# Shaping a minibinder for a Flavobacteriaceae protein

Our target is the gliding motility-associated C-terminal domain-containing protein from Flavobacteriaceae.

Target sequence: MMDYPKYFTPNNDGYNDTWNIWSLKNQPESKIYIFDRFGKLIKQLSPAGEGWDGTFNGKPLPSTDYWFKAEYLDPKTGLNKEVNGHFSLKR

Starting minibinder: MSAEDEFFFAAIGILQARGATEESYEEIRRIARRYFPDSPEEAEEHAQRIYRGWKEKAEEEEEEQG

Folding the sequences together gives this model.
């Protein structure tokens, strides 16, 4: 099972200010898509990047749940895999 | 991968393709019962949450456009 943070707190205190699937950092070509609760695409990430800071077009988004879809290479099988999940933005 | 997450993307896909109609809602409810077979009440809650959220977003966008 792929490990990912279940929440983050983008309050600019230097801790948990961004969200990413850090467990995939060794696969920088992996694609991570973040969606709001209505299915709107918010951001595309690489696991090697800085992650999502909880904004869209420079504006802070609400404290609620967000969904992700991750496309990566399963190292045990050598096949591409897609995993879905969700996490919470907490301010 | 959890049933809630799989249901979310299946339901959103239907709403994006067909919009919020009686037919799309009934399909979403049917799918929810398949993903949450042990709890019809939970299935209904998930279906209503997604559908209601989509309708509220559509209504918000309509108001902004005038």
């Amino acid at each position: 099972m792929m490990d990912y943070p279940k929440y983050f707190t983008p309050n600019n205190d230097g801790y948990n200010d961004t969200w990413n699937i850090w467990s995939l950092k060794n696969q920088p070509e992996s694609k991570i898509y973040i969606f709001d609760r209505f299915g709107k695409l918010i951001k595309q990430l690489s696991p090697a990047g800085e992650g999502w800071d909880g904004t869209f077009n420079g504006k802070p988004l609400p404290s609620t749940d967000y969904w992700f879809k991750a496309e990566y290479l399963d190292p045990k099988t050598g096949l591409n895999k897609e995993v879905n999940g969700h996490f919470s933005l907490k301010r | 991968m959890s049933a809630e997450d799989e249901f979310f993307f299946a339901a959103i896909g239907i709403l994006q393709a067909r919009g919020a109609t009686e037919e799309s809602y009934e399909e979403i409810r049917r799918i929810a019962r398949r993903y949450f077979p042990d709890s019809p009440e939970e299935a209904e809650e998930h279906a209503q949450r997604i559908y209601r959220g989509w309708k509220e977003k559509a209504e918000e966008e309509e108001e902004e456009q005038g």

Every structure and binding outcome here is a computer prediction, not a measurement.

## The binder's N-terminus

We begin with Met1→Gln, which is predicted to outperform the starting design as a binder. Methionine lies against target Val83 and Asn84. Glutamine keeps those contacts and adds a hydrogen bond to the Asn84 backbone, which plausibly explains the gain. This becomes our working design, the one we build on.

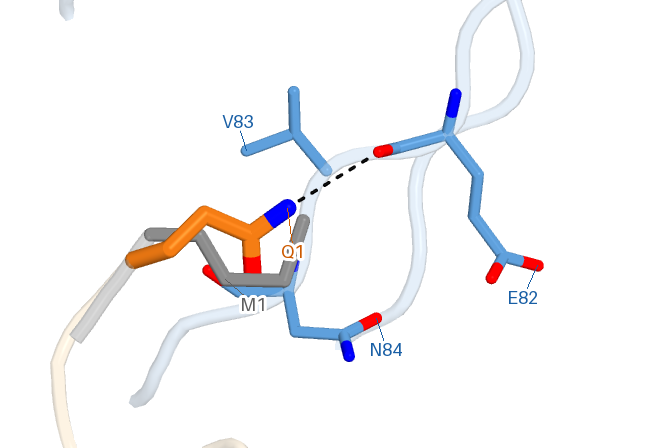
Met1→Gln beside target Glu82, Val83 and Asn84, with the old side chain in gray, the new one in orange and target residues in blue. Only one of the repeated predictions is pictured each time, with dashes for its possible hydrogen bonds; a bond that most other predictions lack is treated as absent in the text.

## Helices 1 and 3 at target Phe38 and Trp67

Once Gly53→Met is in place, the binder is expected to hold the target far more loosely. Gly53, in helix 3, only grazes target Phe38, and with methionine the complex cannot be modelled reliably. There may be no room for a long side chain here, so we keep glycine.

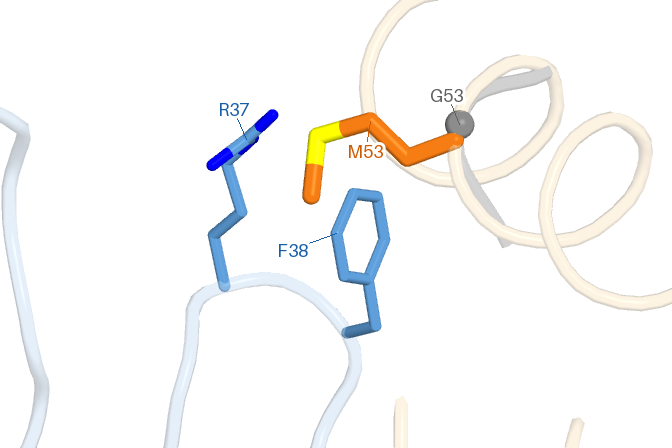
Gly53→Met, overlaid on the earlier pose, with target Arg37 and Phe38.

The thing to know about Asp5→Thr, Phe8→Met and Gly53→Trp together is that they greatly weaken the predicted interaction. In the working design, Asp5 hydrogen-bonds to target Trp67 and His86, Phe8 rests on target Arg37 and Trp67, and Gly53 brushes target Phe38. The variant finds no dependable binding position. Bulk at 53 is again a suspect, but we cannot separate the mutations, and we keep none.

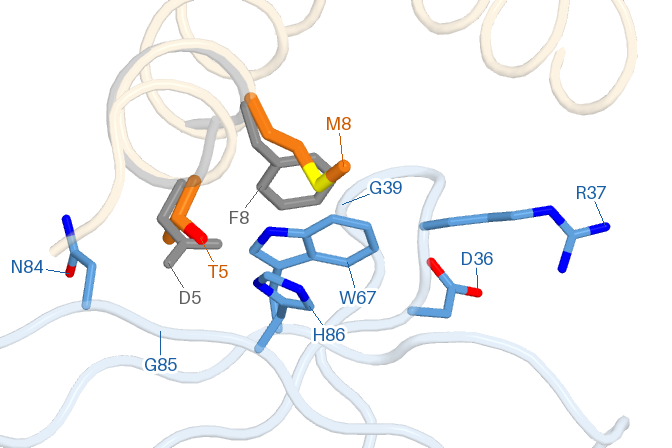
Asp5→Thr and Phe8→Met, overlaid on the earlier pose, with target Arg37, Trp67 and His86.

When Phe9→Gln enters the working design, predicted binding is sharply weakened. Phe9, on helix 1, nestles among target Phe35, Trp67, Phe68, Lys69 and Asn84, all on strands. With glutamine, the binder's placement becomes uncertain. A flexible, polar amide probably cannot replace a hydrophobic ring on this largely aromatic patch. Phe9 stays.

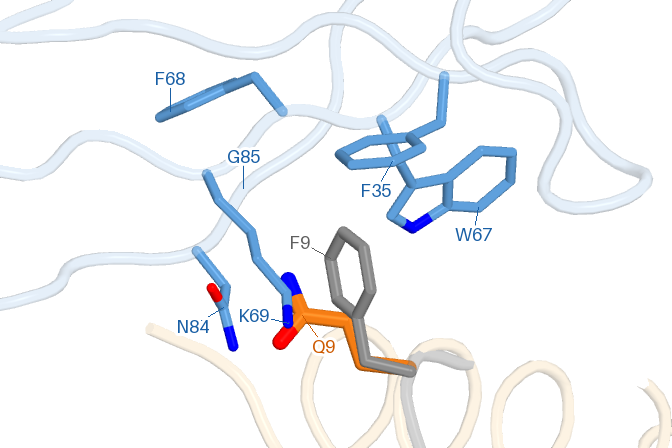
Phe9→Gln, superimposed on the earlier pose, among target Phe35, Trp67, Phe68, Lys69 and Asn84.

## The far end of helix 3

Within the binder, Glu63→Arg greatly increases the computed affinity. Neither residue makes a lasting contact with the target, and elsewhere binder Asp5 loses its packing against target Trp67 while keeping the hydrogen bond. The contacts don't explain this gain. A positive charge might ease repulsion in this glutamate-rich stretch, but that is conjecture. We carry Arg63 forward.

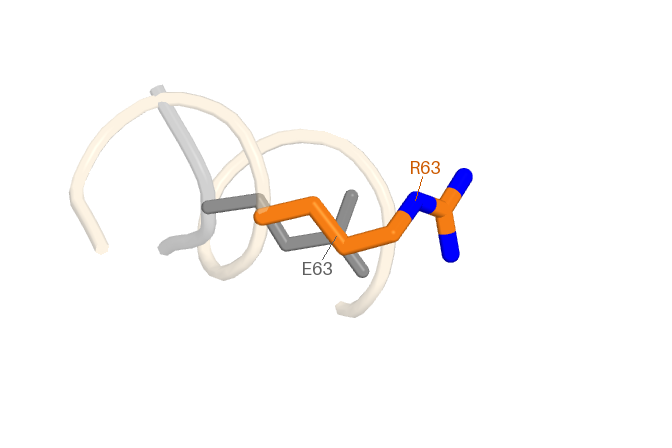
Glu63→Arg, with no target residue near enough to be drawn.

## Helix 1 against the target's strands

The design with Asp5→Gln, Phe9→Tyr and Lys57→Trp, set against the working design, is a far weaker predicted binder. Beforehand, Asp5 hydrogen-bonds to target Trp67 and His86, Phe9 fills the aromatic patch, and Lys57 leans on target Phe38. Afterwards, no trustworthy arrangement emerges. Each new side chain is larger, so crowding is possible, though we cannot say where. We set this design aside.

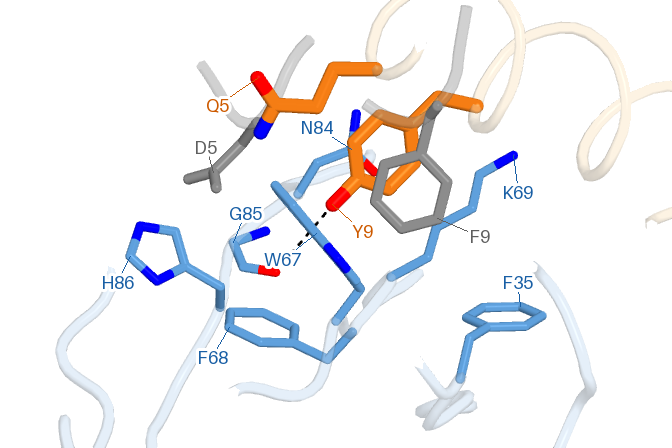
Phe9→Tyr and Asp5→Gln with target Phe35, Trp67, Asn84 and His86.

If Phe9→Leu and Trp54→Leu go ahead, the working design is expected to remain much the better binder. The original rings meet the target's aromatic patch and its Phe38, respectively, and the leucine variant cannot be placed with confidence. Leucine is hydrophobic too, so ring size or shape probably matters in at least one of these spots. Both rings stay.

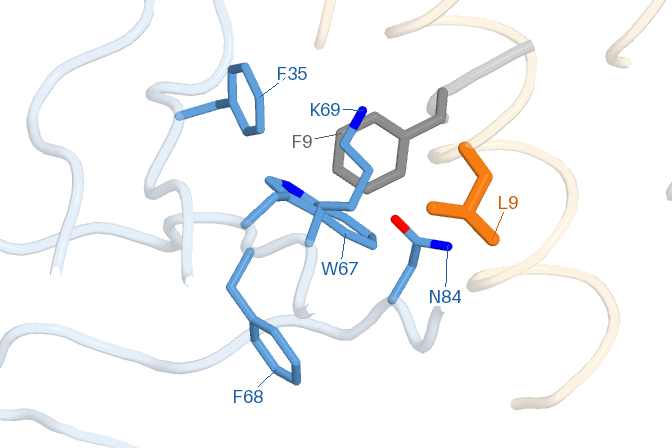
Phe9→Leu among target Phe35, Trp67, Phe68, Lys69 and Asn84.

With Phe8→Tyr, the binder is modelled as binding more loosely. Tyrosine keeps phenylalanine's contacts with target Arg37 and Trp67, and even adds hydrogen bonds to the backbone of target Asp36 and Gly39. Why the loss? The contacts alone don't tell us. A hydroxyl must shed water to enter an interface, and perhaps the new bonds don't repay that cost. We keep Phe8.

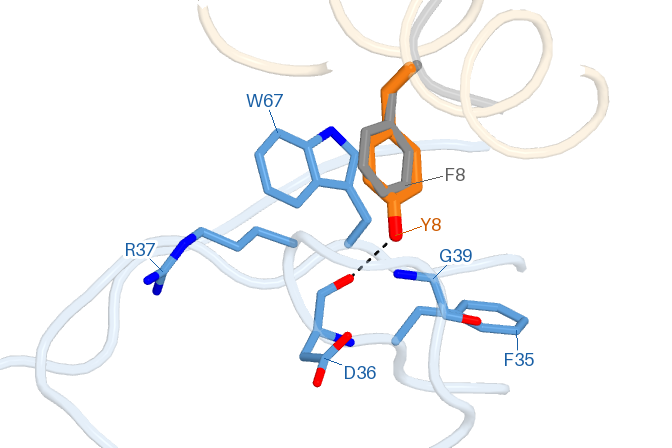
Phe8→Tyr with target Asp36, Arg37, Gly39 and Trp67.

The point about Asp5→Asn with Phe8→Asn is that the pair severely weakens the computed interaction. Where we had aspartate's hydrogen bonds to target Trp67 and His86, and a ring against target Arg37 and Trp67, we now have no reliable complex. Losing the ring's broad surface is a plausible cause, although position 5 loses its charge at the same time. Neither mutation is kept.

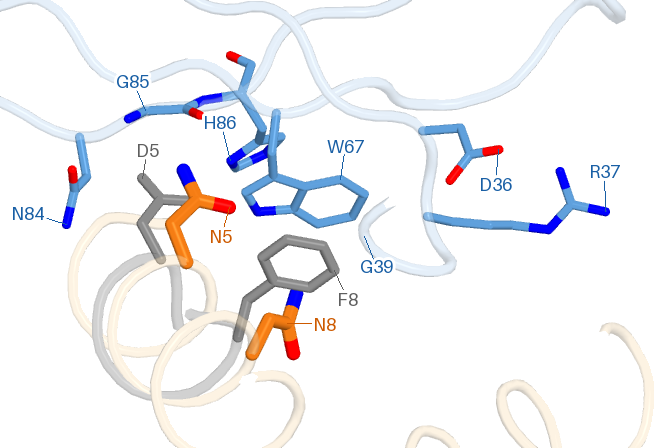
Asp5→Asn and Phe8→Asn, overlaid on the earlier pose, with target Arg37, Trp67 and His86.

When we introduce Asp5→Ala and Arg52→Asn, predicted binding improves. Alanine gives up the hydrogen bonds to target Trp67 and His86, and sits against Trp67, Asn84 and Gly85. Meanwhile, binder Glu4 gains packing against target Trp67, and binder Glu6 a hydrogen bond to target Asn84.

A small methyl group may let this turn of helix settle more snugly. Position 52 has no stable target contact before or after, but we cannot rule out its contribution. Both mutations join the working design.

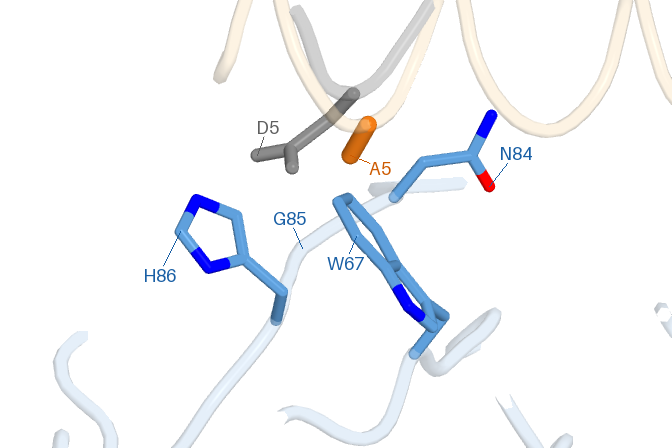
Asp5→Ala beside target Trp67, Asn84, Gly85 and His86.

## Around the rim of the interface

The Gly13→Ala mutation leaves the binder's predicted affinity about where it was. Neither residue engages the target consistently. Alanine generally suits a helix better than glycine, but no clear benefit appears here, so Gly13 remains.

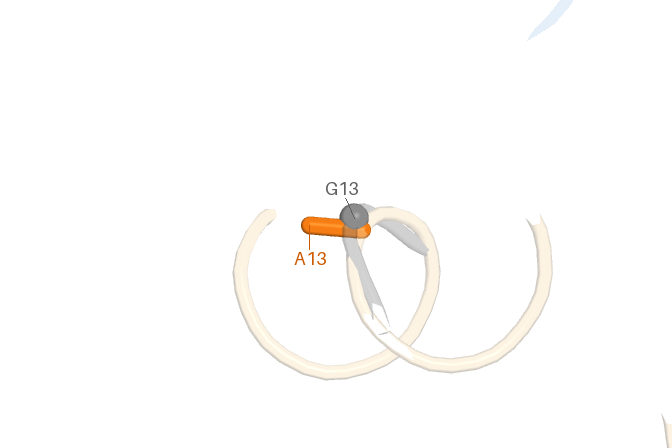
Gly13→Ala, with no target residue close enough to show.

Compared with the working design, the combination of His46→Met, Gln48→Arg and Gly66→Gln is a stronger predicted binder. None of the original residues has a persistent target contact, and among the new ones only Met46 just reaches target Trp67. That hardly explains the gain, which might come through the binder's own fold or charge. We carry all three forward without crediting any one.

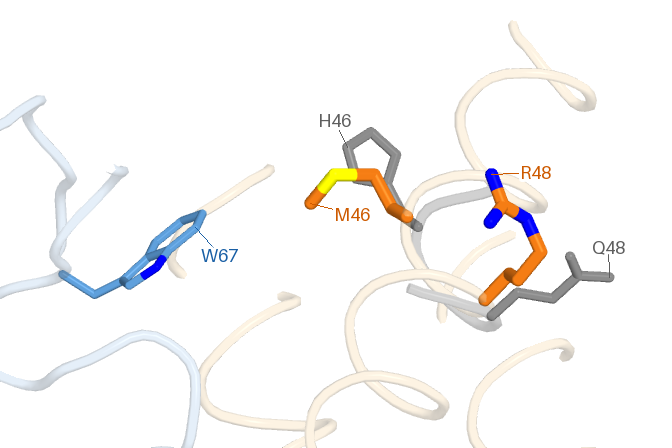
His46→Met and Gln48→Arg with target Trp67.

If we make Trp54→His, the working design is predicted to stay the better binder. By now Trp54 only skims target Phe38, and histidine does the same, so the contacts offer no explanation. The larger, more hydrophobic ring may help support the binder's helices. We retain tryptophan.

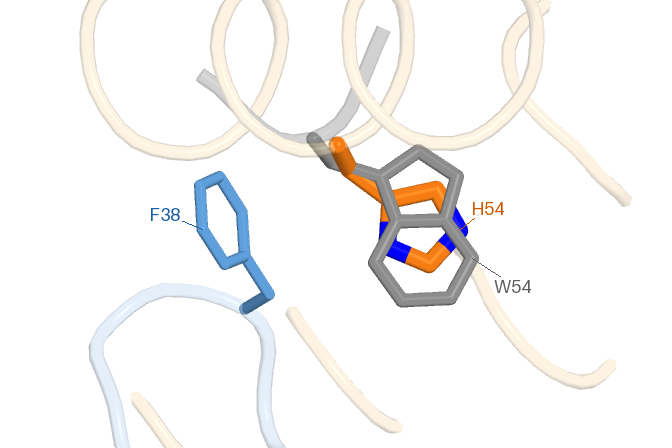
Trp54→His beside target Phe38.

## Around target Trp67 and the neighbouring loops

Once Ala5→Phe is made, the binder is expected to bind far more loosely. Alanine fits against target Trp67, Asn84 and Gly85, whereas phenylalanine leaves the binding geometry unresolved. The helix probably runs too close to the target's strands to admit a ring. Ala5 stays.

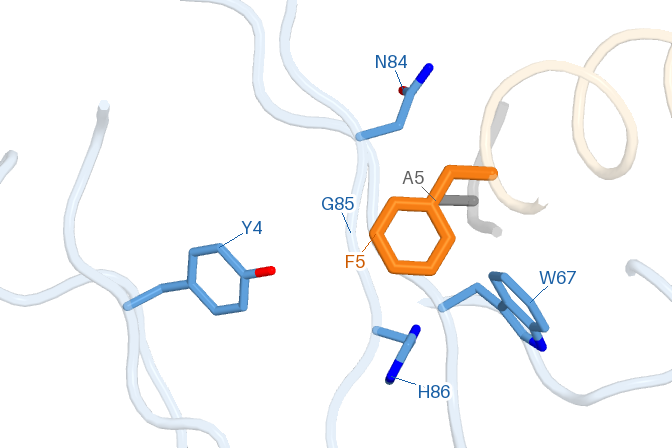
Ala5→Phe with target Tyr4, Trp67, Asn84, Gly85 and His86.

What matters about Phe8→Glu is that it greatly weakens the modelled interaction. Phenylalanine lies against target Arg37 and Trp67. You might expect glutamate to pair with that arginine, yet no convincing complex forms. The site seems to prefer a flat, nonpolar surface to an opposite charge, and we keep Phe8.

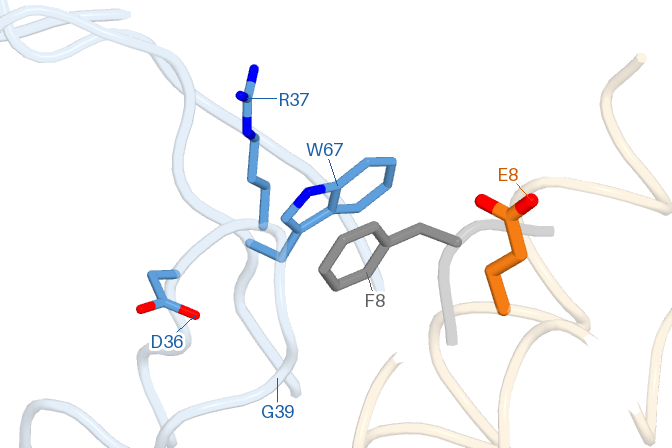
Phe8→Glu with target Asp36, Arg37, Gly39 and Trp67.

When Phe8→Met, Gly53→Leu and Trp54→Val arrive together, predicted binding falls steeply. The working design has Phe8 on target Arg37 and Trp67, with Gly53 and Trp54 lightly touching target Phe38. The variant has no well-defined placement. Removing the rings or filling the space at 53 could each contribute, and we take none of it forward.

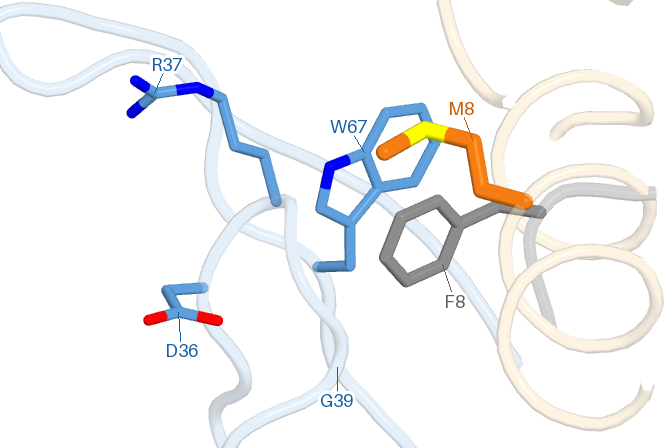
Phe8→Met, superimposed on the earlier pose, with target Asp36, Arg37, Gly39 and Trp67.

Together, Ser2→Asp, Ala5→Thr and Glu6→Lys greatly decrease the binder's computed affinity. Ser2 brushes target Asn84, Gly85 and His86, while aspartate brushes only His86. Threonine keeps alanine's packing partners. Lysine loses both the hydrogen bond and the packing that Glu6 makes with target Asn84.

Elsewhere, binder Gln16 gains a hydrogen bond to the backbone of target Gly39, evidently not enough to compensate. The lost Asn84 contacts are a plausible cause, but no mutation is isolated. The working design stands.

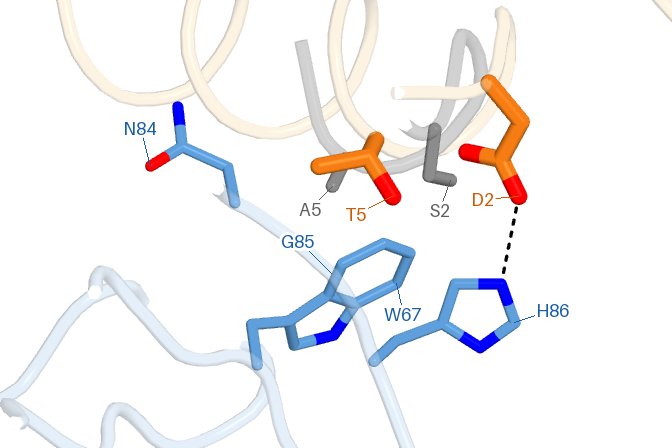
Ala5→Thr and Ser2→Asp with target Trp67, Asn84, Gly85 and His86.

## The whole interface

Our best design carries Met1→Gln, Asp5→Ala, His46→Met, Gln48→Arg, Arg52→Asn, Glu63→Arg and Gly66→Gln. It is predicted to bind far better than the start, with a confidently modelled interface.

Final sequence: QSAEAEFFFAAIGILQARGATEESYEEIRRIARRYFPDSPEEAEEMARRIYNGWKEKAEEEEREQQ

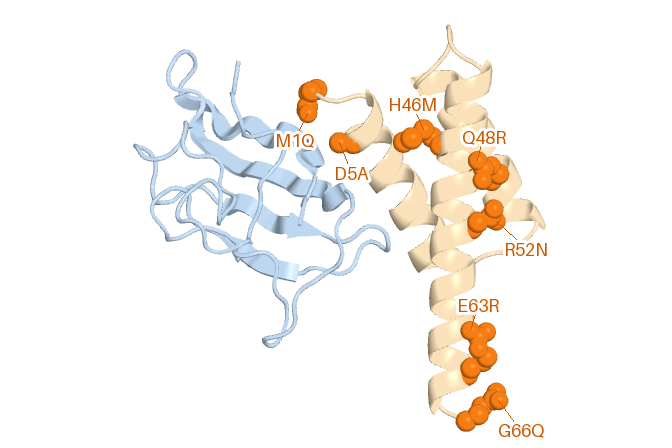
The whole final complex, with the target in pale blue, the binder in pale orange and side chains that differ from the start as orange spheres.

So what does this target want? The predictions favor an interface carried by helix 1, with phenylalanine at binder positions 8 and 9. Phe8 covers target Arg37 and Trp67, and Phe9 meets target Phe35, Trp67, Phe68, Lys69 and Asn84. Beside them, they favor a small residue at 5, with alanine in the best design.

Polar binder residues border this core. Gln1 now hydrogen-bonds to the backbone of target Glu82, Glu4 rests on target Trp67, and Glu6 hydrogen-bonds to target Asn84. On the other side, binder Ile12 and Lys57 offer aliphatic surface to target Phe38, with Ile12 also meeting target Gly39. In helix 3, the predictions favor glycine at 53, tryptophan at 54 and, for reasons the contacts don't reveal, arginine at 63.

They argue against bulk at 5 or 53, and against polar replacements at 8 or 9, even one that adds hydrogen bonds.